# Shaping a minibinder against PilR

A phenylalanine in a surface loop, flanked by helices, marks this site on the response regulatory domain of Pseudomonas aeruginosa PilR. All structures and outcomes here are computed rather than measured, so real binding may differ.

Target sequence: KALIVDDEPDIRELLEITLGRMKLDTRSARNVKEARELLAREPFDLCLTDMRLPDGSGLDLVQYIQQRHPQTPVAMITAYGSLDTAIQALKAGAFDFLTKPVDLGRLRELVATAL

Starting binder, 69 residues: SEEERRRRKERYIRFLEEEAAENGLSEEDVRSMKRILARYLRFEPNLGDEEAIMRYIRRLVELFKESRQ

In silico complex, binder last:
Amino acid sequence: KALIVDDEPDIRELLEITLGRMKLDTRSARNVKEARELLAREPFDLCLTDMRLPDGSGLDLVQYIQQRHPQTPVAMITAYGSLDTAIQALKAGAFDFLTKPVDLGRLRELVATAL
Amino acid sequence: SEEERRRRKERYIRFLEEEAAENGLSEEDVRSMKRILARYLRFEPNLGDEEAIMRYIRRLVELFKESRQ
């Protein structure tokens, strides 16, 4: 089961469809608050979070997961050209990152590592 | 075995050090990359997918190299 955290509906839909083809159940959150609520209610095998969320930073979510749910691998989805953001995510505890536009091959490889 | 896993991990770390040195990365950057690699390896349990791990190491070195310029 995977948690998708992104406020853009097209990105959420793309990830939901792609992960569904890989036989993963998904839950979606549009912001940090919703993501934390879902993480408190049920376990996840993977979390994919955007860097920019309406109510905070994806880095805060990565740190929260590392503190409260260290068994849950988390990856950051970053904007193209955001190399410093990708490094910040990795240093904060993400195991990997994806850049937009999402490369399906990279997404599949990332999911295979997490599982 | 656990000894085989340790030897593979040491080989991956050495490869990271060599790639970073070849690209002129600082010792501070190497320390950061080692911590990041260690986290990644926890989610790659058998450490046997050498091509994937080496690709990850190369991507990591390239990321740090590009962020410096």
């Amino acid at each position: 089961k995977a948690l998708i955290v992104d406020d853009e509906p097209d990105i959420r839909e793309l990830l939901e469809i792609t992960l569904g083809r890989m036989k993963l159940d998904t839950r979606s959150a549009r912001n940090v608050k919703e993501a934390r609520e879902l993480l408190a209610r049920e376990p996840f095998d993977l979390c994919l979070t955007d860097m920019r969320l309406p109510d905070g930073s994806g880095l805060d979510l990565v740190q929260y997961i590392q503190q409260r749910h260290p068994q849950t691998p988390v990856a950051m989805i970053t904007a193209y050209g955001s190399l410093d953001t990708a490094i910040q995510a990795l240093k904060a505890g993400a195991f990997d990152f994806l850049t937009k536009p999402v490369d399906l091959g990279r997404l599949r490889e990332l999911v295979a590592t997490a599982l | 075995s656990e000894e085989e896993r340790r030897r593979r991990k040491e080989r991956y770390i050495r490869f990271l050090e060599e790639e970073a040195a070849e690209n002129g990365l600082s010792e501070e950057d190497v320390r950061s990359m080692k911590r990041i690699l260690a986290r990644y390896l926890r989610f790659e349990p058998n450490l046997g997918d050498e091509e994937a791990i080496m690709r990850y190491i190369r991507r990591l070195v390239e990321l740090f190299k590009e962020s410096r310029q």

That phenylalanine is PilR Phe95. From the binder's second helix, Tyr40 and Phe43 lie against it, while Ile36 meets target Leu90. From the third helix, Tyr56 hydrogen-bonds to the Phe95 backbone, Leu63 and Phe64 rest near target Ile87, and Arg55 and Arg59 form salt bridges with target Glu109 and Asp96, respectively.

Each step makes its swaps in the incumbent, the best design so far, and is judged against it.

## Step 1

What does Phe43→Tyr do in the binder's second helix?

Result: Predicted binding is essentially unchanged, and Phe43 stays. Both rings lie against target Pro73 and Phe95, and tyrosine also reaches target Thr113. The shared aromatic ring probably does most of the work, with the hydroxyl adding little.

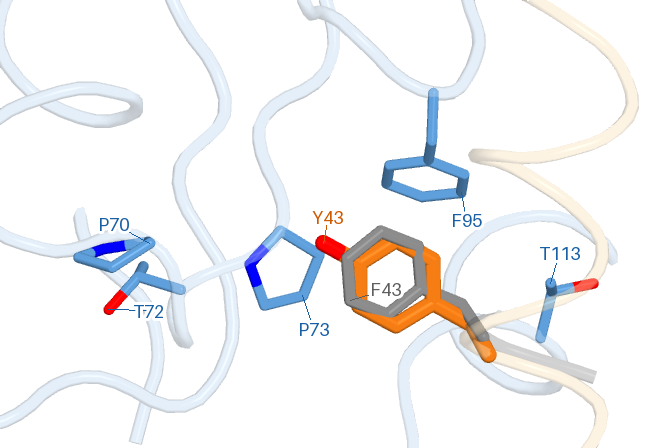
Phe43→Tyr near target Pro73, Phe95 and Thr113, with the old side chain gray, the new one orange and target residues blue. Dashes in these pictures mark polar contacts in a single prediction; the description keeps to bonds found in a majority of the models.

## Step 2

How does Glu44→Ala fare in the loop after that helix?

Result: The swap is predicted to improve binding and joins the incumbent. Either residue only grazes target Thr113, so the contacts do not explain the gain. One possibility is that shedding a negative charge helps near a target surface bearing Asp96 and Glu109.

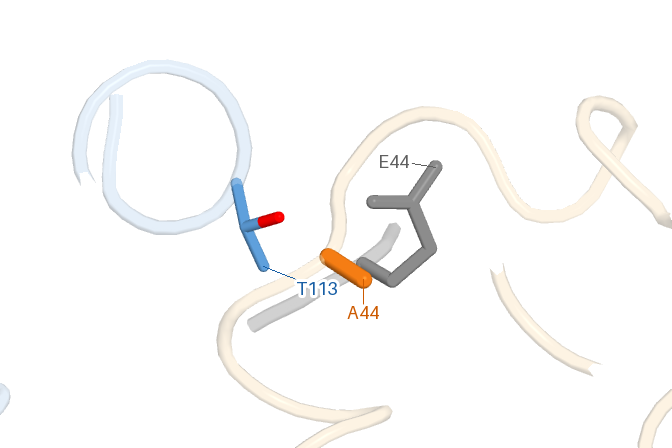
Glu44→Ala beside target Thr113.

## Step 3

What follows from Arg39→Phe in the second helix?

Result: Predicted affinity is lower, so Arg39 remains. Arginine hydrogen-bonds to the backbone of target Leu90 and Gly93 while resting against Gly93 and Phe95. Phenylalanine keeps that packing and adds target Gln66, but its ring cannot donate hydrogen bonds. This exposed backbone appears to prefer a polar partner.

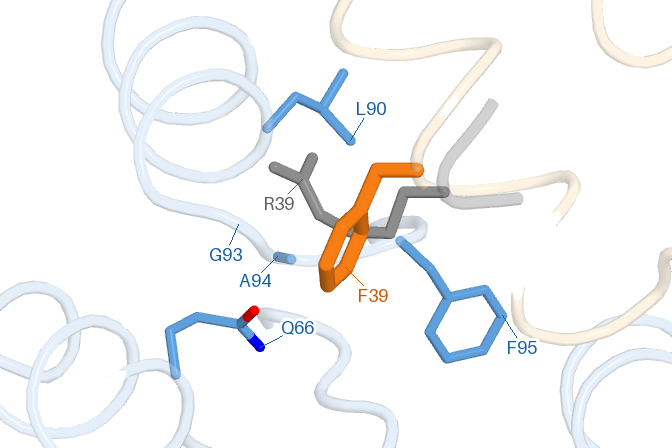
Arg39→Phe with target Gln66, Leu90, Gly93 and Phe95.

## Step 4

Does Lys34→Arg, earlier in the same helix, make a difference?

Result: The swap is computed to be neutral and is not kept. Neither side chain makes lasting contact with PilR, and both are positive, so the target probably sees much the same binder.

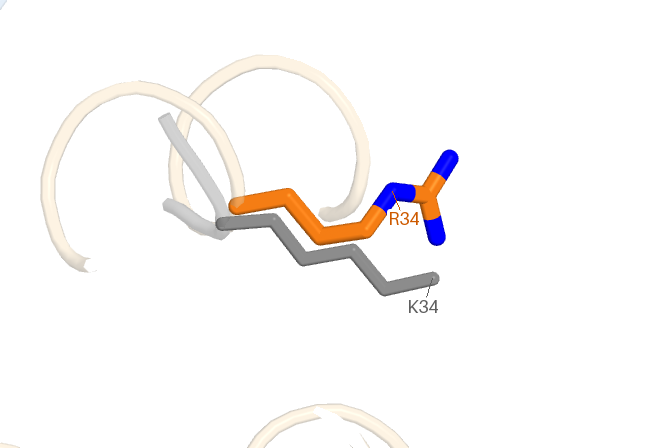
Lys34→Arg, with no target residue near enough to draw.

## Step 5

What happens with Leu63→Glu in the third helix?

Result: Predicted binding is sharply reduced, and Leu63 stays. Leucine nestles among target Leu83, Ala86, Ile87 and Phe97, a wholly nonpolar patch. With glutamate, the binder cannot be placed reliably on the target. The likely cause is the cost of stripping water from a carboxylate where nothing can pair with its charge.

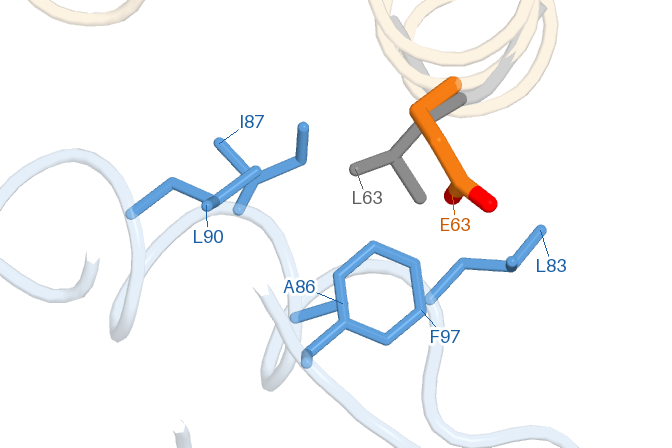
Leu63→Glu with target Leu83, Ala86, Ile87 and Phe97.

## Step 6

What is the effect of Ser32→Asp in the second helix?

Result: Predicted affinity is about the same, leaving Ser32 in place. Serine only brushes target Lys91, whereas aspartate lies against it and forms a salt bridge. Surface charge pairs compete with water and often yield little net gain, which may be the case here.

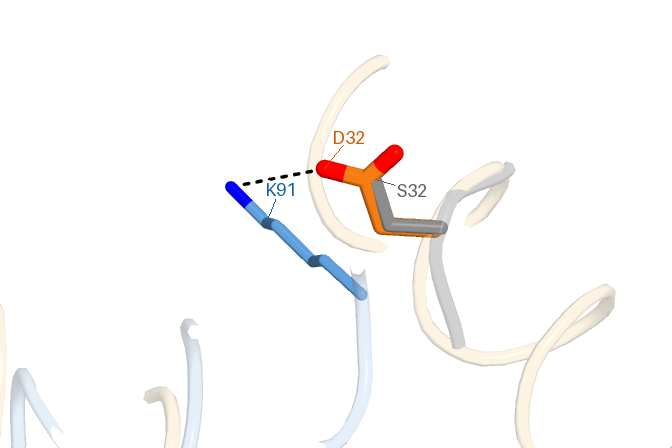
Ser32→Asp beside target Lys91.

## Step 7

How does the design respond to Ala52→Arg in the third helix?

Result: Predicted affinity is higher, and Arg52 is carried forward. Alanine scarcely reaches target Glu109. The longer arginine runs along target Glu109 and Thr113 and hydrogen-bonds to the threonine. Its reach and positive charge plausibly suit this acidic part of the target helix, although no salt bridge is modelled.

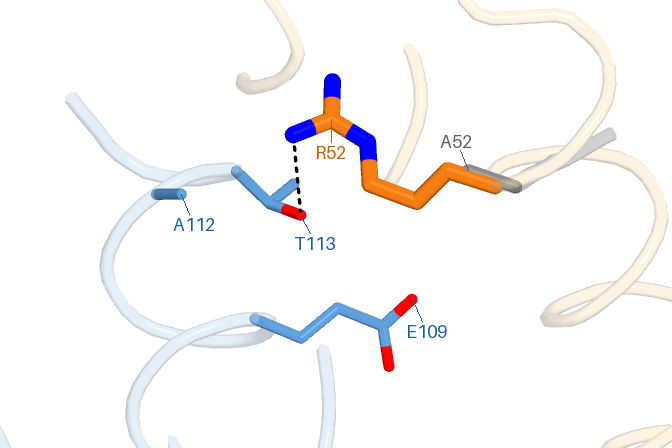
Ala52→Arg with target Glu109, Ala112 and Thr113.

## Step 8

What does Arg52→Glu do at that same position?

Result: It is predicted to impair binding severely, so the incumbent keeps Arg52. Glutamate still hydrogen-bonds to target Thr113 but loses the packing along Glu109 and Thr113. It also brings a negative charge toward Glu109. The comparison suggests that charge and packing matter more here than the hydrogen bond.

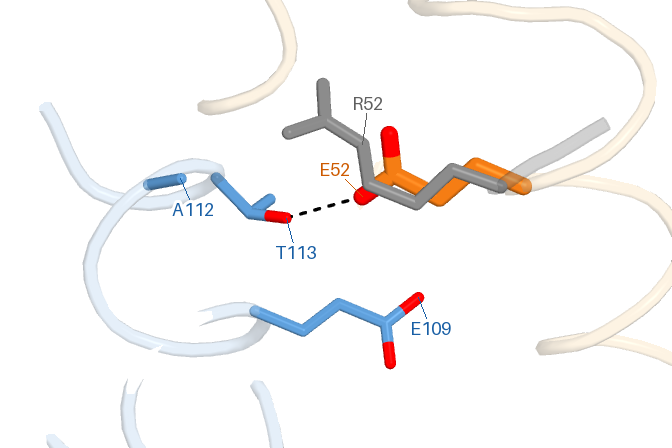
Arg52→Glu with target Glu109, Ala112 and Thr113.

## Step 9

How does Phe43→Tyr fare now that the binder carries Ala44 and Arg52?

Result: Predicted binding is again unchanged, and Phe43 is retained. In this incumbent, phenylalanine touches target Gln71, Thr72, Pro73 and Phe95. Tyrosine gives up Gln71 and gains a hydrogen bond to the backbone of target Pro70, apparently an even trade.

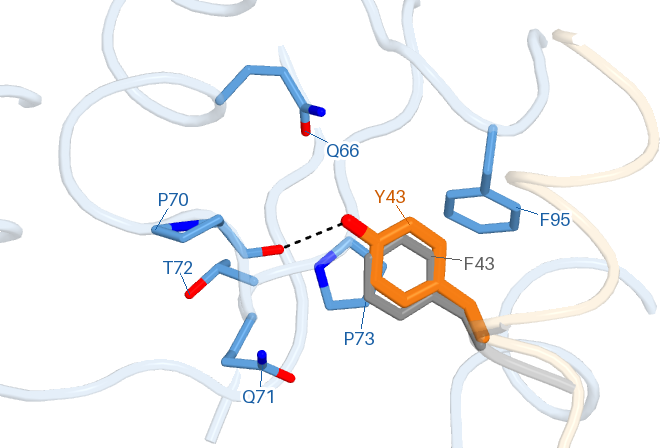
Phe43→Tyr with target Pro70, Gln71, Thr72, Pro73 and Phe95.

## Step 10

What comes of Pro45→Lys in the loop between the second and third helices?

Result: The swap is computed to be favorable, and Lys45 enters the incumbent. Proline only skims target Thr113 and Leu115. Lysine settles against target Ala114 and Leu115, and its backbone hydrogen-bonds to the backbone of Thr113. Nearby, binder Arg52 loses its hydrogen bond to Thr113 and gains contact with target Ala112.

Proline lacks a backbone NH and restricts the chain's shape, so replacing it may let the loop dock against the end of the target helix. The lysine side chain may contribute as well.

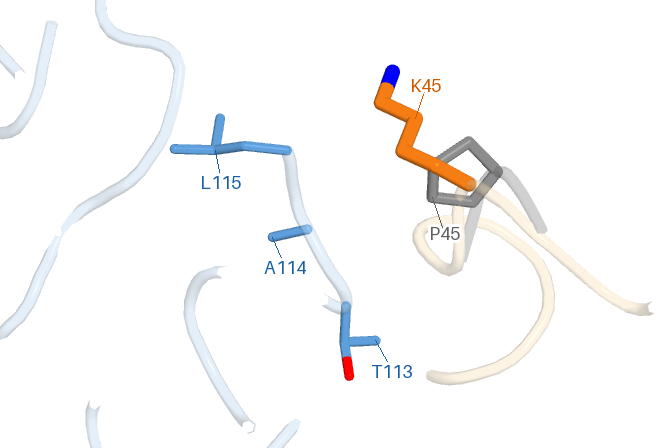
Pro45→Lys with target Thr113, Ala114 and Leu115.

## Step 11

Does Phe43→His alter the prediction?

Result: Predicted affinity holds about level, and the swap is set aside. Histidine keeps the contacts with target Gln71, Pro73 and Phe95 but loses Thr72. The position seems to tolerate a smaller, more polar ring that still covers Pro73 and Phe95.

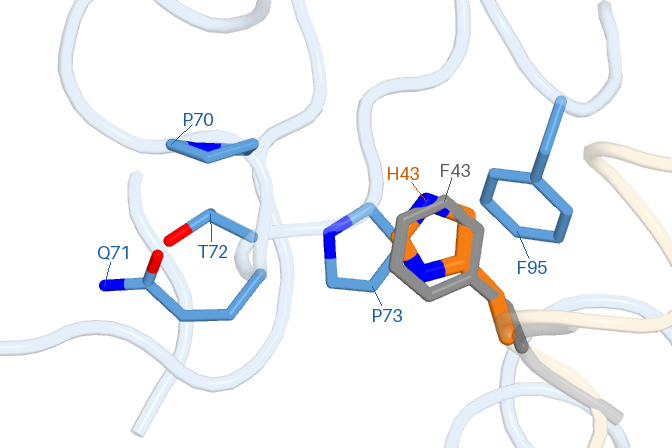
Phe43→His with target Gln71, Thr72, Pro73 and Phe95.

## Step 12

What happens when Lys45→Ile in the loop comes together with Phe64→Leu in the third helix?

Result: Predicted binding is greatly reduced, and neither swap is kept. Isoleucine preserves lysine's backbone hydrogen bond with target Thr113 and its contacts with Ala114 and Leu115. Binder Phe64 leans on target Ile87 and Lys91, whereas the smaller leucine finds no consistent contact.

Losing the aromatic packing is a plausible cause. However, the loop also loses a charge and gains a branched side chain, and neither swap is tested alone.

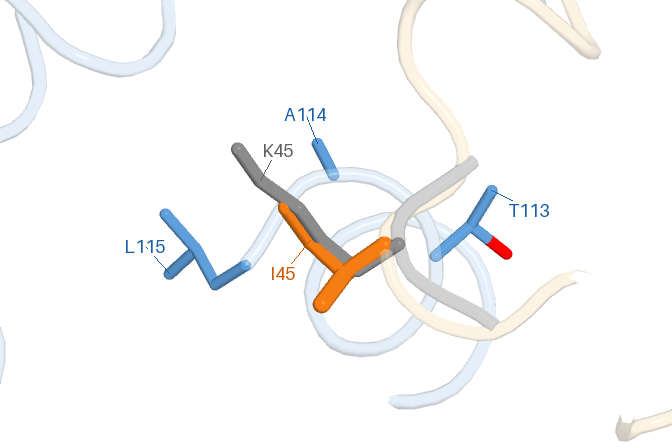
Lys45→Ile with target Thr113, Ala114 and Leu115.

## Step 13

What is the effect of Tyr56→Glu in the third helix?

Result: The swap is computed to be highly unfavorable, and Tyr56 stays. Tyrosine hydrogen-bonds to the backbone of target Phe95 and lies against Asp96. The glutamate variant has no dependable bound arrangement, so its contacts are unknown. A shorter, negative side chain would probably miss the backbone and repel Asp96.

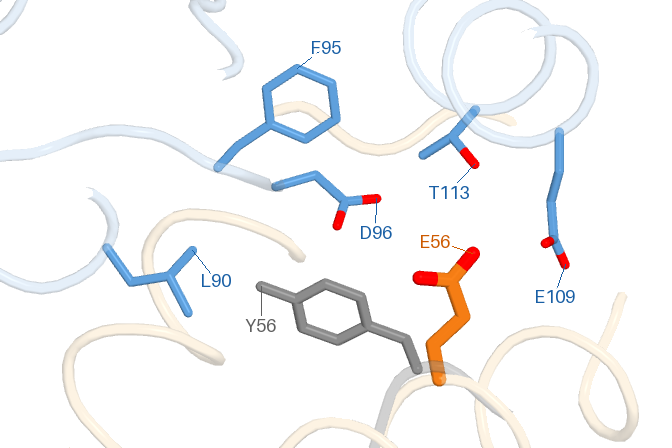
Tyr56→Glu, overlaid on the earlier design's pose, with target Leu90, Phe95 and Asp96.

## Step 14

How do Arg39→Asn and Phe43→Tyr fare together in the second helix?

Result: Predicted binding is improved, and both swaps join the incumbent. Asparagine keeps a hydrogen bond to the backbone of target Gly93, giving up arginine's bond to Leu90 and its packing against Gly93 and Phe95. Tyrosine loses target Gln71 but still covers Thr72, Pro73 and Phe95, and it hydrogen-bonds to Gln66 and the Pro70 backbone.

The swaps sit a helical turn apart, so the smaller asparagine may let tyrosine settle differently. Tyr43 alone is neutral in earlier incumbents, but Asn39 is never tried alone, so the gain belongs to the pair.

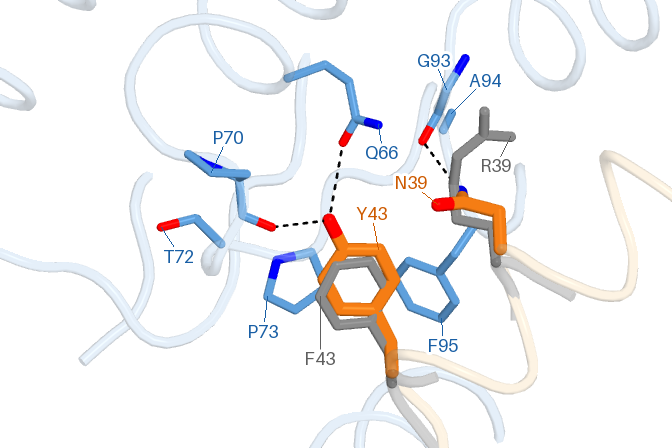
Arg39→Asn and Phe43→Tyr with target Gln66, Pro70, Gly93 and Phe95.

## Step 15

What does Tyr56→Leu do in the third helix?

Result: Predicted affinity is much lower, and Tyr56 remains. Leucine loses the hydrogen bond to the target Phe95 backbone and hardly reaches Asp96. Since an uncharged replacement also fares badly, repulsion is unlikely to be the whole story for glutamate. Tyrosine's long ring and terminal hydroxyl probably supply a fit that both lack.

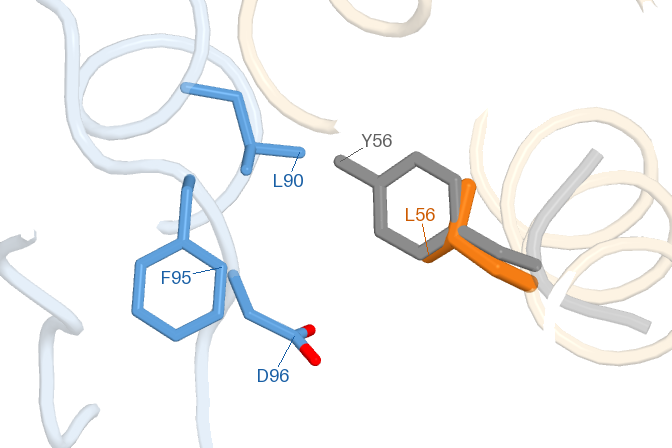
Tyr56→Leu with target Leu90, Phe95 and Asp96.

## Step 16

How does the design respond to Lys45→Trp in the loop?

Result: The swap is predicted to impair binding, so Lys45 stays. Tryptophan keeps the backbone hydrogen bond with target Thr113 and the contact with Leu115. It adds a hydrogen bond to the Ala112 backbone but loses Ala114. The side chain therefore seems to matter, with flexible, positive lysine perhaps fitting the target's C-terminal end better than a bulky ring.

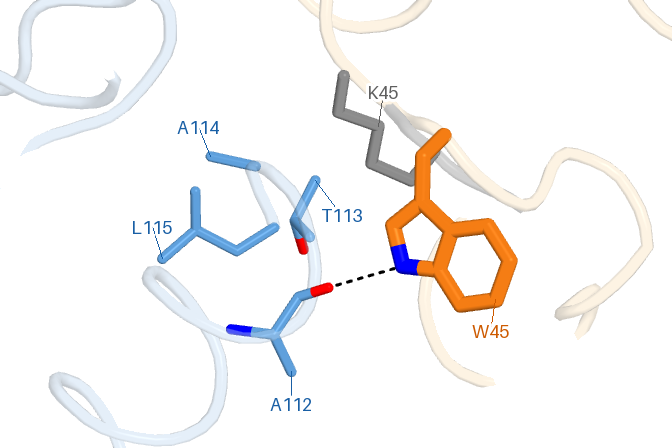
Lys45→Trp with target Ala112, Thr113, Ala114 and Leu115.

## The final design

The best design is the incumbent from step 14, with predicted binding far better than at the start. It carries Arg39→Asn, Phe43→Tyr, Glu44→Ala, Pro45→Lys and Ala52→Arg, and its interface is modelled with confidence.

Final sequence: SEEERRRRKERYIRFLEEEAAENGLSEEDVRSMKRILANYLRYAKNLGDEERIMRYIRRLVELFKESRQ

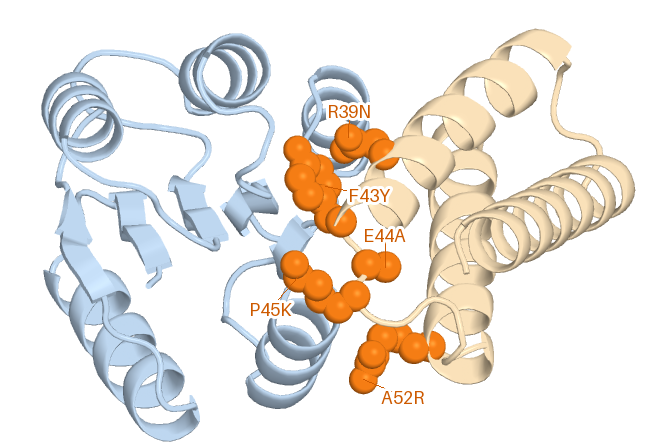
The final complex, with the target pale blue, the binder pale orange and side chains that differ from the start as orange spheres.

## What PilR wants from a binder

In the binder's third helix, the predictions favor tyrosine at 56 to reach the target Phe95 backbone, nonpolar leucine at 63 for the patch around target Ile87 and Phe97, and a long, positive side chain at 52 beside target Glu109. Glutamate at any of these positions is computed to be very costly, as is leucine at 56. Binder Phe64 also seems worth keeping, though the evidence comes from a paired swap.

In the second helix, they favor a hydrogen-bond donor at 39 for the target Gly93 backbone and a ring at 43 over target Pro73 and Phe95, with Asn39 and Tyr43 the best pairing tried. In the loop, they favor alanine over glutamate at 44, and lysine over proline or tryptophan at 45. Binder Ile36, Tyr40, Arg55 and Arg59 make the same contacts in the starting and final designs, but their importance is untested.

An added hydrogen bond or salt bridge does not by itself ensure higher predicted affinity. The predictions favor polar contacts to PilR's backbone combined with close packing, and negative charge kept away from its nonpolar patch and acidic residues.